The target was the DUF3006 domain-containing protein from Clostridiaceae, or possibly one domain of it.

Target: MKVLIDRFEGDYAVCERENREIINIEKYKIPKEAKEGDVLIIENDRIIIDKEETEKRKKEIEALTDDIWE

Starting nanobody: QVQLVETGGGLVQAGGSLRLSCAASGRTASIAIMAWFRQAPGTEREFVALIKRSGDTKYADSVKGRFVISRDNDKNMAYLQMNSLKSEDTAIYYCGARTIYIPLGSSGYEEYDYWGQGTQVTVSS

The two are predicted to dock like this:
């Protein structure tokens, strides 16, 4: 299962699934280096950062970003 | 579902400096652009500066060389350093954010604009 970290609140990472369901994941269960905007892979009792998907999404957002207010 | 809060406004003499801050909260992962606009009484809202997540910037001609926009993506903050202030810079300054959200498993994207409540900057002669 993949989730997108939207933000951190207290002891939780607020994450979003493919169906837009919000899932709160306790911070101690995720890699310490995880940041807002990272994609996590959740498999059984293991949670890791999907570095390839995370970087791909950053590039996609940059490609869509233009000077929309100028 | 992004909230923006501006701080740092106030009264300053012409020729002085002021630094505005904008804190973003909520679903901040998709914020692609942060920007500052301003509005003086009886006028339309005016673009001041923007900064992309990449660090690229743009400025209105009226503020070039005097204002510097920056952002801290980890803290979801944007800053506007205002130098050599003039009475014409007196306005309410609004922070804006444009989000580009790509849902997981989707081929499309969503784009939304969010605004803060504004902070007053008053430049006295």
């Amino acid at each position: 299962m993949k989730v997108l970290i939207d933000r951190f609140e207290g002891d939780y990472a607020v994450c979003e699934r493919e169906n837009r369901e919000i899932i709160n994941i306790e911070k101690y269960k995720i890699p310490k280096e995880a940041k807002e905007g990272d994609v996590l892979i959740i498999e059984n009792d293991r949670i890791i950062i999907d570095k390839e998907e995370t970087e791909k999404r950053k590039k996609e957002i940059e490609a869509l970003t233009d000077d929309i207010w100028e | 579902q992004v909230q923006l809060v501006e701080t740092g406004g106030g009264l300053v003499q012409a020729g002085g400096s002021l630094r505005l801050s904008c804190a973003a909260s909520g679903r901040t992962a998709s914020i692609a652009i942060m920007a500052w606009f301003r509005q003086a009484p009886g006028t339309e809202r005016e673009f001041v500066a923007l900064i992309k997540r990449s660090g690229d910037t743009k400025y209105a001609d009226s503020v070039k060389g005097r204002f510097v926009i920056s952002r801290d993506n980890d803290k979801n903050m944007a800053y506007l350093q205002m130098n050599s202030l003039k009475s014409e810079d007196t306005a309410i300054y609004y922070c804006g954010a444009r989000t580009i959200y790509i849902p997981l498993g989707s081929s499309g994207y969503e784009e939304y604009d969010y605004w803060g409540q504004g902070t007053q900057v008053t430049v006295s002669s």

All structures and binding effects described here were computed; none was measured.

The first design carried the mutation L104F, and the predicted change in binding was a decrease. Position 104, counting sequentially along the nanobody, lies in CDR3. In the starting design L104 sat against the target's K2, V3, L4, E18 and V39. F104 kept all of these neighbors and added the target's R17, so the contact list alone does not explain the loss. A plausible inference is that the bulkier aromatic ring fitted this mostly greasy patch less comfortably than leucine did. The starting design remained the running best.

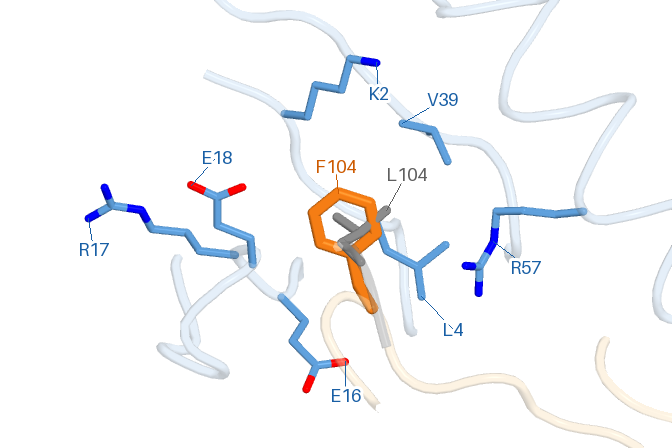
L104F in close-up, with the old side chain in gray, the new one in orange and target residues including K2, L4, E18 and V39 in blue. In every panel, a dashed line is a polar contact in that particular model; the description keeps to bonds found in a majority of the models.

The second design carried Y101H, also in CDR3. Checked in silico, it looked like a binder upgrade. Y101 had formed a hydrogen bond to the target's E16, and H101 formed one too. Elsewhere, the salt bridge between the binder's R27 and the same E16 disappeared from the model, so the gain did not come from a longer list of contacts. Histidine is smaller than tyrosine and can carry a positive charge, which may have suited an acidic partner. Y101H was carried forward into the new running best.

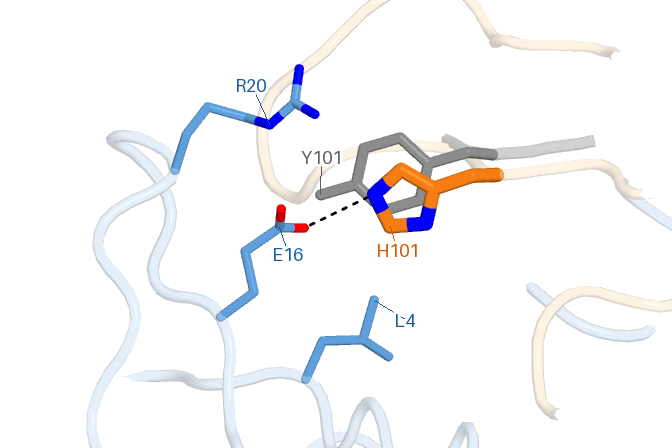
Y101H in close-up, with the target's L4, E16 and R20.

The next design introduced I102T, one position along CDR3. Its affinity was predicted to show a steep decline from the running best. I102 had made a hydrogen bond to the target's R57 through its backbone, while its side chain rested against the target's I61. With T102 the model did not settle on a reliable placement, so no replacement contacts could be read. Threonine is smaller and more polar than isoleucine, and probably offered I61 a weaker hydrophobic partner. The mutation was dropped.

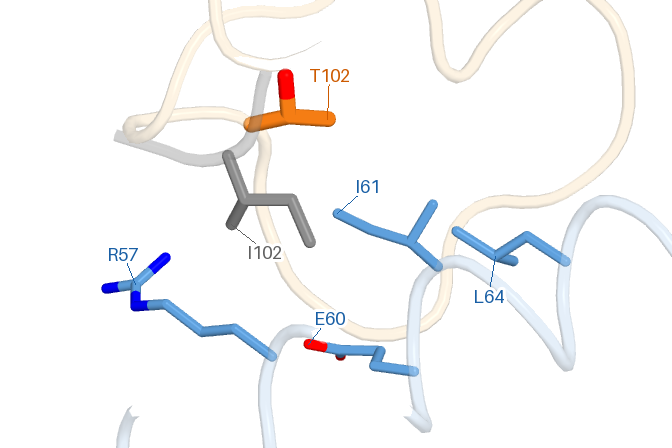
I102T in close-up, with the target's R57, E60, I61 and L64.

With R98Y introduced near the start of CDR3, the model expected tighter binding. R98 had lain against the target's W69; Y98 covered both W69 and its neighbor I68. Around it, the binder's R27 regained its salt bridge with the target's E16 and came close to the like-charged R20 instead of R7, and T28 formed a hydrogen bond to E36. In exchange, S54 lost a hydrogen bond to E62 and K58 lost its contact with I68. An aromatic side chain probably suited the target's tryptophan better than a charged one. R98Y joined Y101H in the running best.

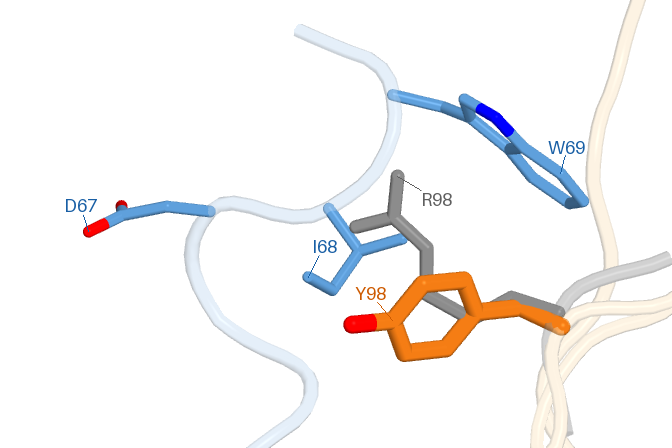
R98Y in close-up, with the target's D67, I68 and W69.

The following design combined R27W in CDR1 with P103Q in CDR3, and on this target the pair was a probable impairment. R27 had lain against the target's D6, forming salt bridges with D6 and E16 while sitting close to the like-charged R20. W27 kept the contact with D6 and reached I22, but could form no salt bridge. At position 103, proline had rested on the target's R20; Q103 did the same and added a side-chain hydrogen bond to the backbone of E18. The backbones of T28 and A29 also gained hydrogen bonds to D6. A large, uncharged ring beside acidic D6 may have been a poor match, but the design could not separate the two mutations. Neither was kept.

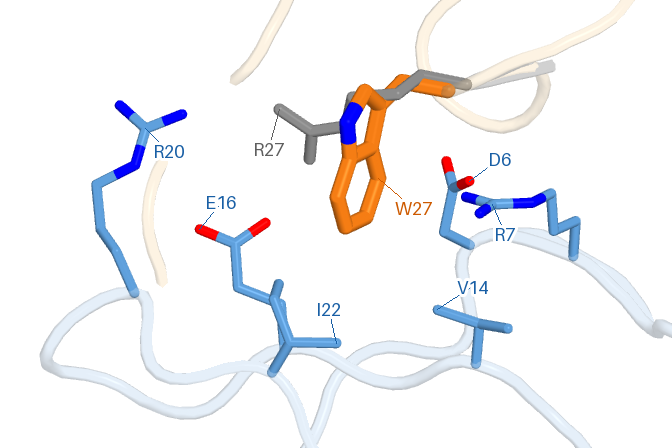
R27W in close-up, with target residues including D6, E16, R20 and I22.

R27Q then tested a different side chain at the same CDR1 position, and the predicted change in binding was essentially none. Q27 still lay against the target's D6, but the salt bridges with D6 and E16 were gone, as was the uneasy closeness to R20. Losing attraction and repulsion together may explain the near-even result. It also suggested that the missing salt bridges alone did not account for the poorer showing of R27W with P103Q. The running best kept R27.

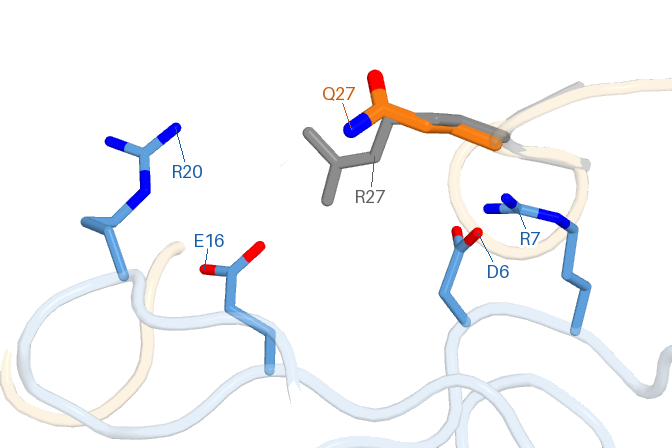
R27Q in close-up, with the target's D6, R7, E16 and R20.

Y98F removed only a hydroxyl group from the CDR3 tyrosine, and in silico it looked like a severe binder downgrade. Y98 had covered the target's I68 and W69, whereas F98 held no lasting contact with the target. The binder's A35, F37 and W115 all lost W69 as well, so a whole cluster around that tryptophan came apart in the model. The hydroxyl's polarity evidently mattered to the prediction, but Y98 showed no hydrogen bond to the target that would explain why. Y98 stayed.

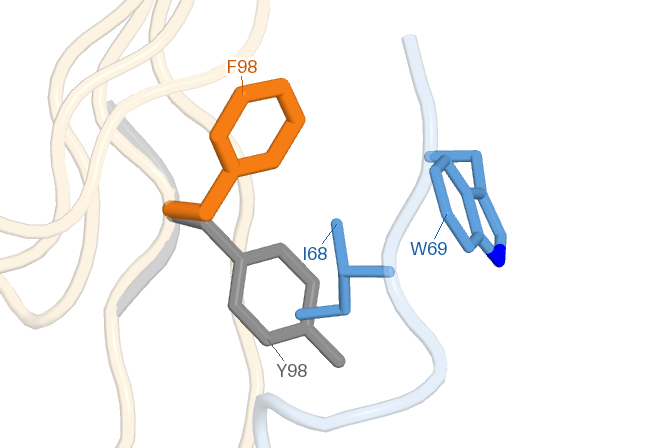
Y98F in close-up, with the target's I68 and W69.

The next design paired A29N in CDR1 with G96L at the beginning of CDR3, and the predicted affinity fell far below that of the running best. A29 had lain against the target's D6 and E36, with backbone hydrogen bonds to both. N29 kept only the contact with E36. G96 had merely grazed W69, and L96 did not hold even that. The binder's I33 and A35 also lost W69, while A32 gained contact with T65 and D56 moved away from the like-charged E62. Both new side chains were larger than the ones they replaced, which may have disturbed a close fit, but their shares of the loss could not be told apart. Both were rejected.

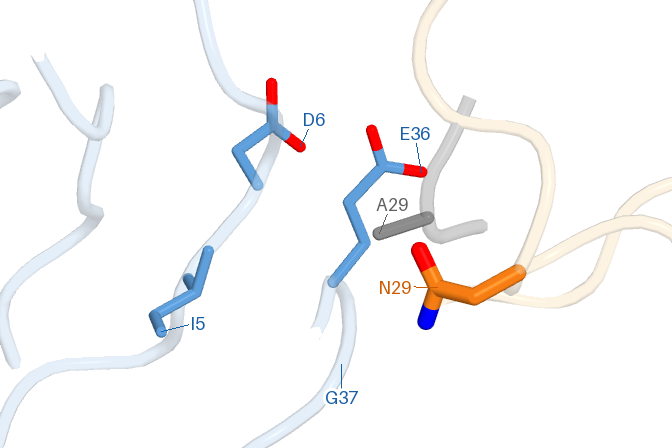
A29N in close-up, with the target's I5, D6, E36 and G37.

With A29T introduced alone, the model expected much looser binding. T29 repeated what N29 had shown: contact with the target's E36 survived, while the contact with D6 and the backbone hydrogen bonds to D6 and E36 were lost. Here the effect could be assigned to position 29 itself. Alanine's small size probably let the CDR1 backbone come close to the target, and a larger side chain seemed to prevent it. A29 was retained.

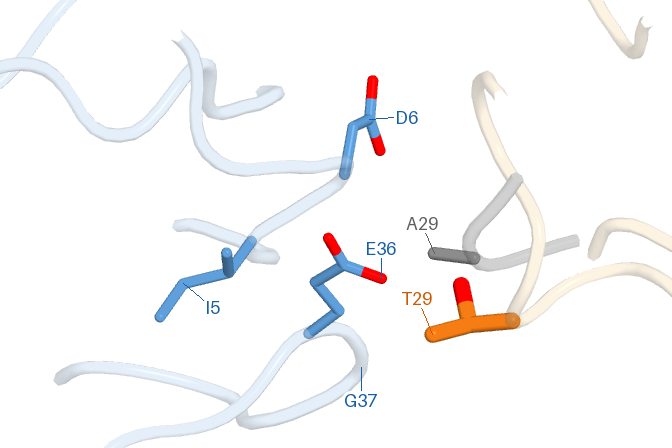
A29T in close-up, with the target's I5, D6, E36 and G37.

G26S in CDR1 and G96D in CDR3 were tried together, and on this target they were a probable and large impairment. G26 had only brushed the target's D6 and R7; S26 kept a faint contact with R7. D96 lost the slight touch that G96 had made on W69. Nearby, the binder's R27 lost its salt bridge with E16 and its closeness to R20, and A29 no longer rested on D6. Giving side chains to two glycines may have disturbed the loops that carry these contacts, although neither mutation could be blamed individually. The running best was unchanged.

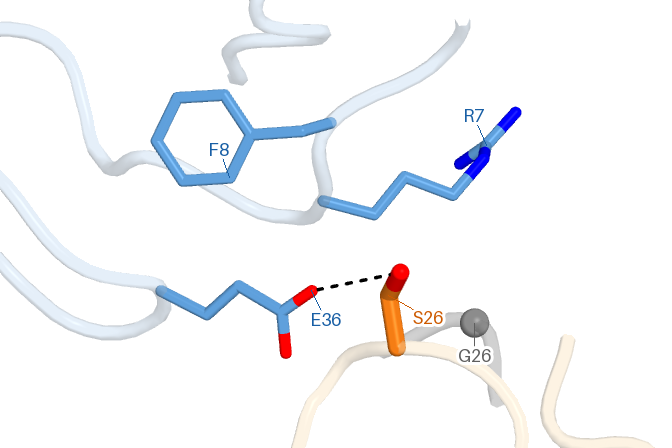
G26S in close-up, with the earlier binder laid onto the new pose and the target's R7, F8 and E36 shown.

Y98I and P103A, both in CDR3, came next, and the predicted change in binding was a decrease. I98 still covered the target's I68 and W69, as Y98 had. A103 only skimmed E16, R20 and R57, where P103 had rested firmly on R20. S54 gained a hydrogen bond to E62, but the backbone hydrogen bond between A29 and D6 was lost, and R27 moved away from R20. Alanine's smaller surface may have weakened the hold on R20, and isoleucine lacked an aromatic ring to offer W69; the design did not show which mattered more. Neither mutation was adopted.

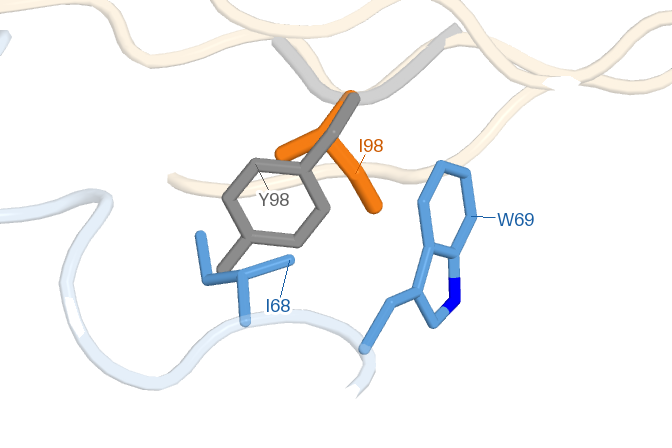
Y98I in close-up, with the target's I68 and W69.

K52S altered CDR2, and checked in silico it looked like a marked binder downgrade. K52 had both rested on the target's T65 and hydrogen-bonded to it. S52 made no lasting contact with the target. Other changes followed: A29 lost its backbone hydrogen bond with D6, I102 lost I61, and D56 was no longer close to E62. Serine was probably too short to replace lysine's reach, and it carried no charge. K52 stayed in the running best.

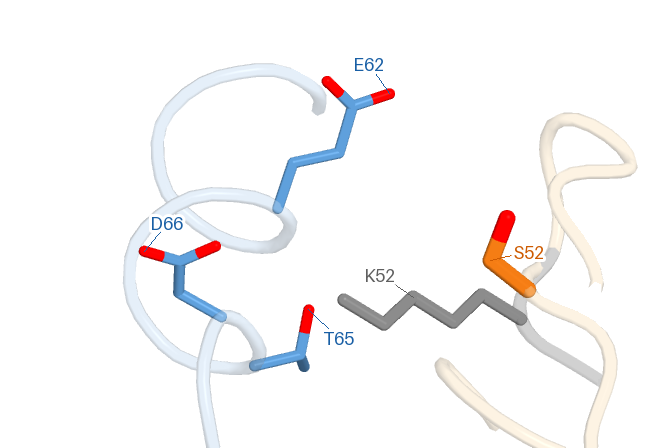
K52S in close-up, with the target's E62, T65 and D66.

L104H returned to the CDR3 leucine, and its predicted affinity was a large decline from the running best. H104 gained a side-chain hydrogen bond to the backbone of the target's K2 and kept contact with K2, V3 and E18, adding R17. It lost the hydrophobic L4 and V39, and A29's backbone hydrogen bond with D6 went too. The new hydrogen bond evidently did not compensate. The likely reason is that a polar ring suited this greasy patch poorly. L104 was kept.

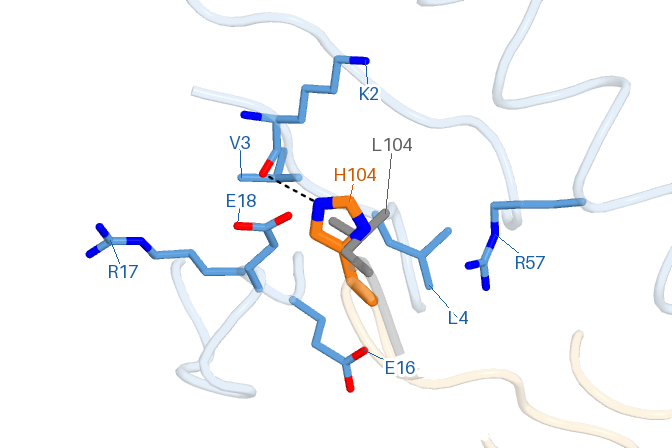
L104H in close-up, with target residues including K2, V3, L4 and E18.

With I33Y in CDR1 and H101V in CDR3 introduced together, the model expected much looser binding. I33 had been set against the target's T65, I68 and W69, but Y33 only grazed I68. H101 had held a hydrogen bond to E16, and V101 made no lasting contact. A35 and F37 also lost W69, and D56 moved away from E62, while K58 gained contact with W69. Valine cannot form a side-chain hydrogen bond to an acid, which offers one plausible cause, but the contribution of I33Y remained unresolved. Both mutations were discarded.

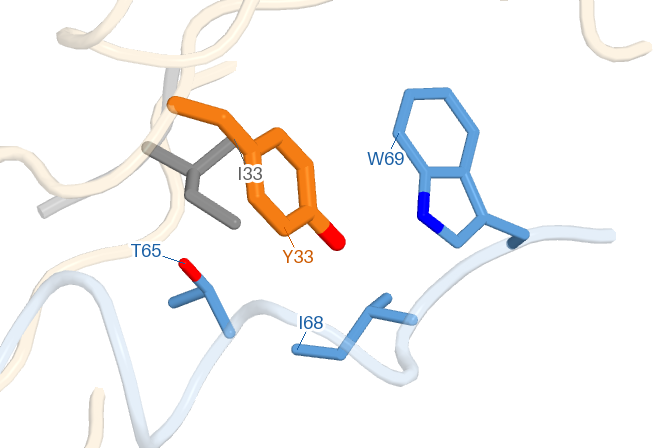
I33Y in close-up, with the target's T65, I68 and W69.

K58R in CDR2 was combined with Y109L in CDR3, and on this target the pair was a probable improvement. K58 had only skimmed the target's W69 and E70. R58 formed a side-chain hydrogen bond to the backbone of W69 and settled against E70. L109 rested on L64, just as Y109 had. S54 also gained a hydrogen bond to E62. Arginine's positive charge beside acidic E70 was a reasonable match, but lysine is positive too, and the benefit could not be divided between the two mutations. Both entered the running best.

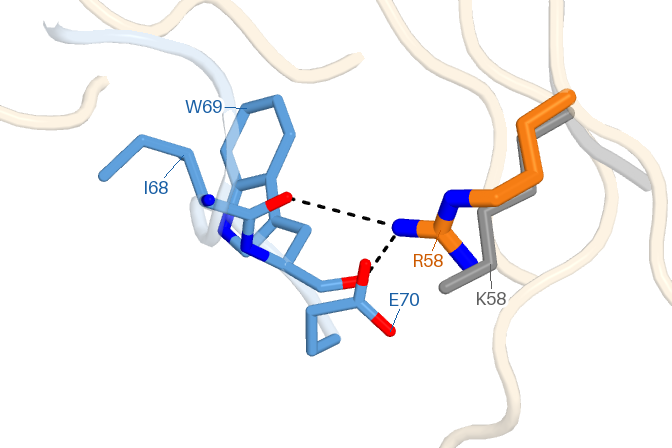
K58R in close-up, with the target's I68, W69 and E70.

H101G stripped the side chain from a CDR3 position already changed once, and the predicted change in binding was a large decrease. H101 had formed a hydrogen bond to the target's E16; G101 made no lasting contact. Since this was the only mutation, the loss could be assigned to position 101. With no side chain, glycine had nothing polar to offer the acid. H101 was retained.

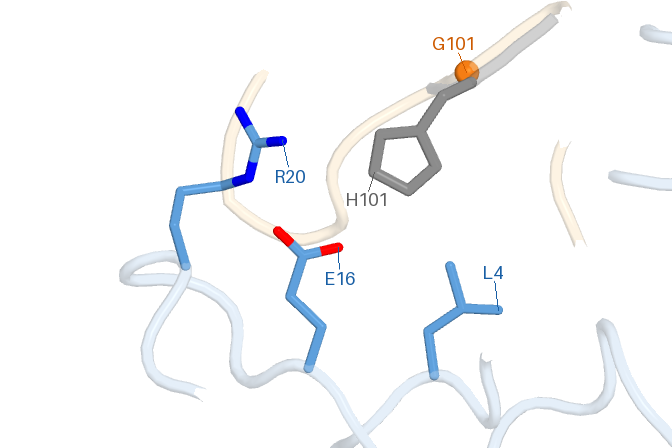
H101G in close-up, with the target's L4, E16 and R20.

Y112K lay towards the end of CDR3, and checked in silico it looked like a wash. Neither Y112 nor K112 held a lasting contact with the target, which fits the absence of any clear effect. The running best therefore kept Y112.

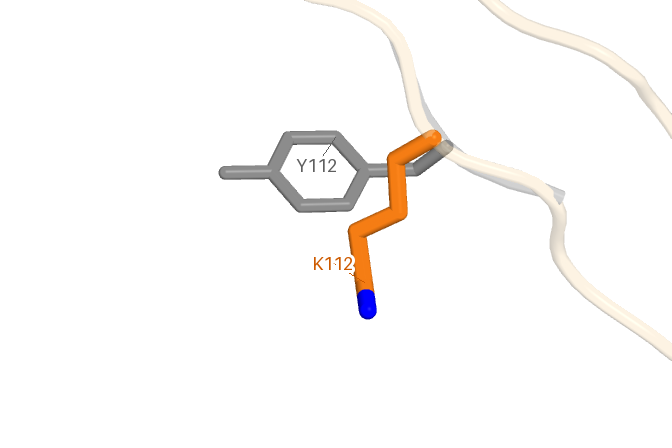
Y112K in close-up, with no target residue near enough to be drawn.

The overall best was thus the design carrying Y101H, R98Y, K58R and Y109L, predicted to bind far better than the starting nanobody.

Best design: QVQLVETGGGLVQAGGSLRLSCAASGRTASIAIMAWFRQAPGTEREFVALIKRSGDTRYADSVKGRFVISRDNDKNMAYLQMNSLKSEDTAIYYCGAYTIHIPLGSSGLEEYDYWGQGTQVTVSS

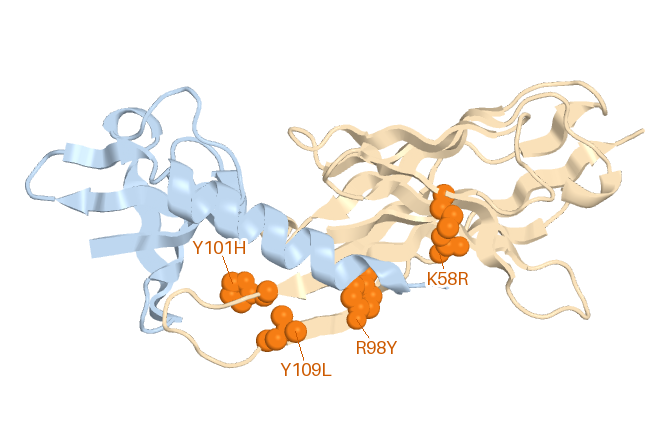
The whole complex, with the target in pale blue, the binder in pale orange and the side chains that differ from the start as orange spheres.

Taken together, the predictions favored a binder that enclosed the target's W69 while meeting its acidic residues with polar or positive groups. Position 98 carried much of this: tyrosine was preferred to arginine and strongly to phenylalanine, while isoleucine did worse in company with P103A. The binder's A35, F37 and W115 completed the surroundings of W69, and I33 was best left alone, though I33Y was tested only alongside H101V.

Position 104 favored leucine against the target's K2, V3, L4 and V39; both ring-bearing replacements did worse, the polar one by more. Position 102 favored isoleucine over threonine. Position 101 needed a side chain able to hydrogen-bond to E16, with histidine preferred to tyrosine and glycine strongly disfavored. K52 was needed for its reach to T65. At position 29 small alanine was favored, because threonine alone brought a large predicted loss, and asparagine, tested with G96L, pointed the same way.

Other lessons were less certain. Arginine at 58 and leucine at 109 were favored only as a pair. Proline at 103 looked worth keeping, but its replacements were never tested alone, and the same was true of the glycines at 26 and 96. Position 27 tolerated glutamine, and position 112 appeared free to vary, at least to lysine. What the predictions most consistently advised against was enlarging A29, shortening K52, placing polar groups at 102 or 104, and removing the hydrogen-bonding side chain at 101.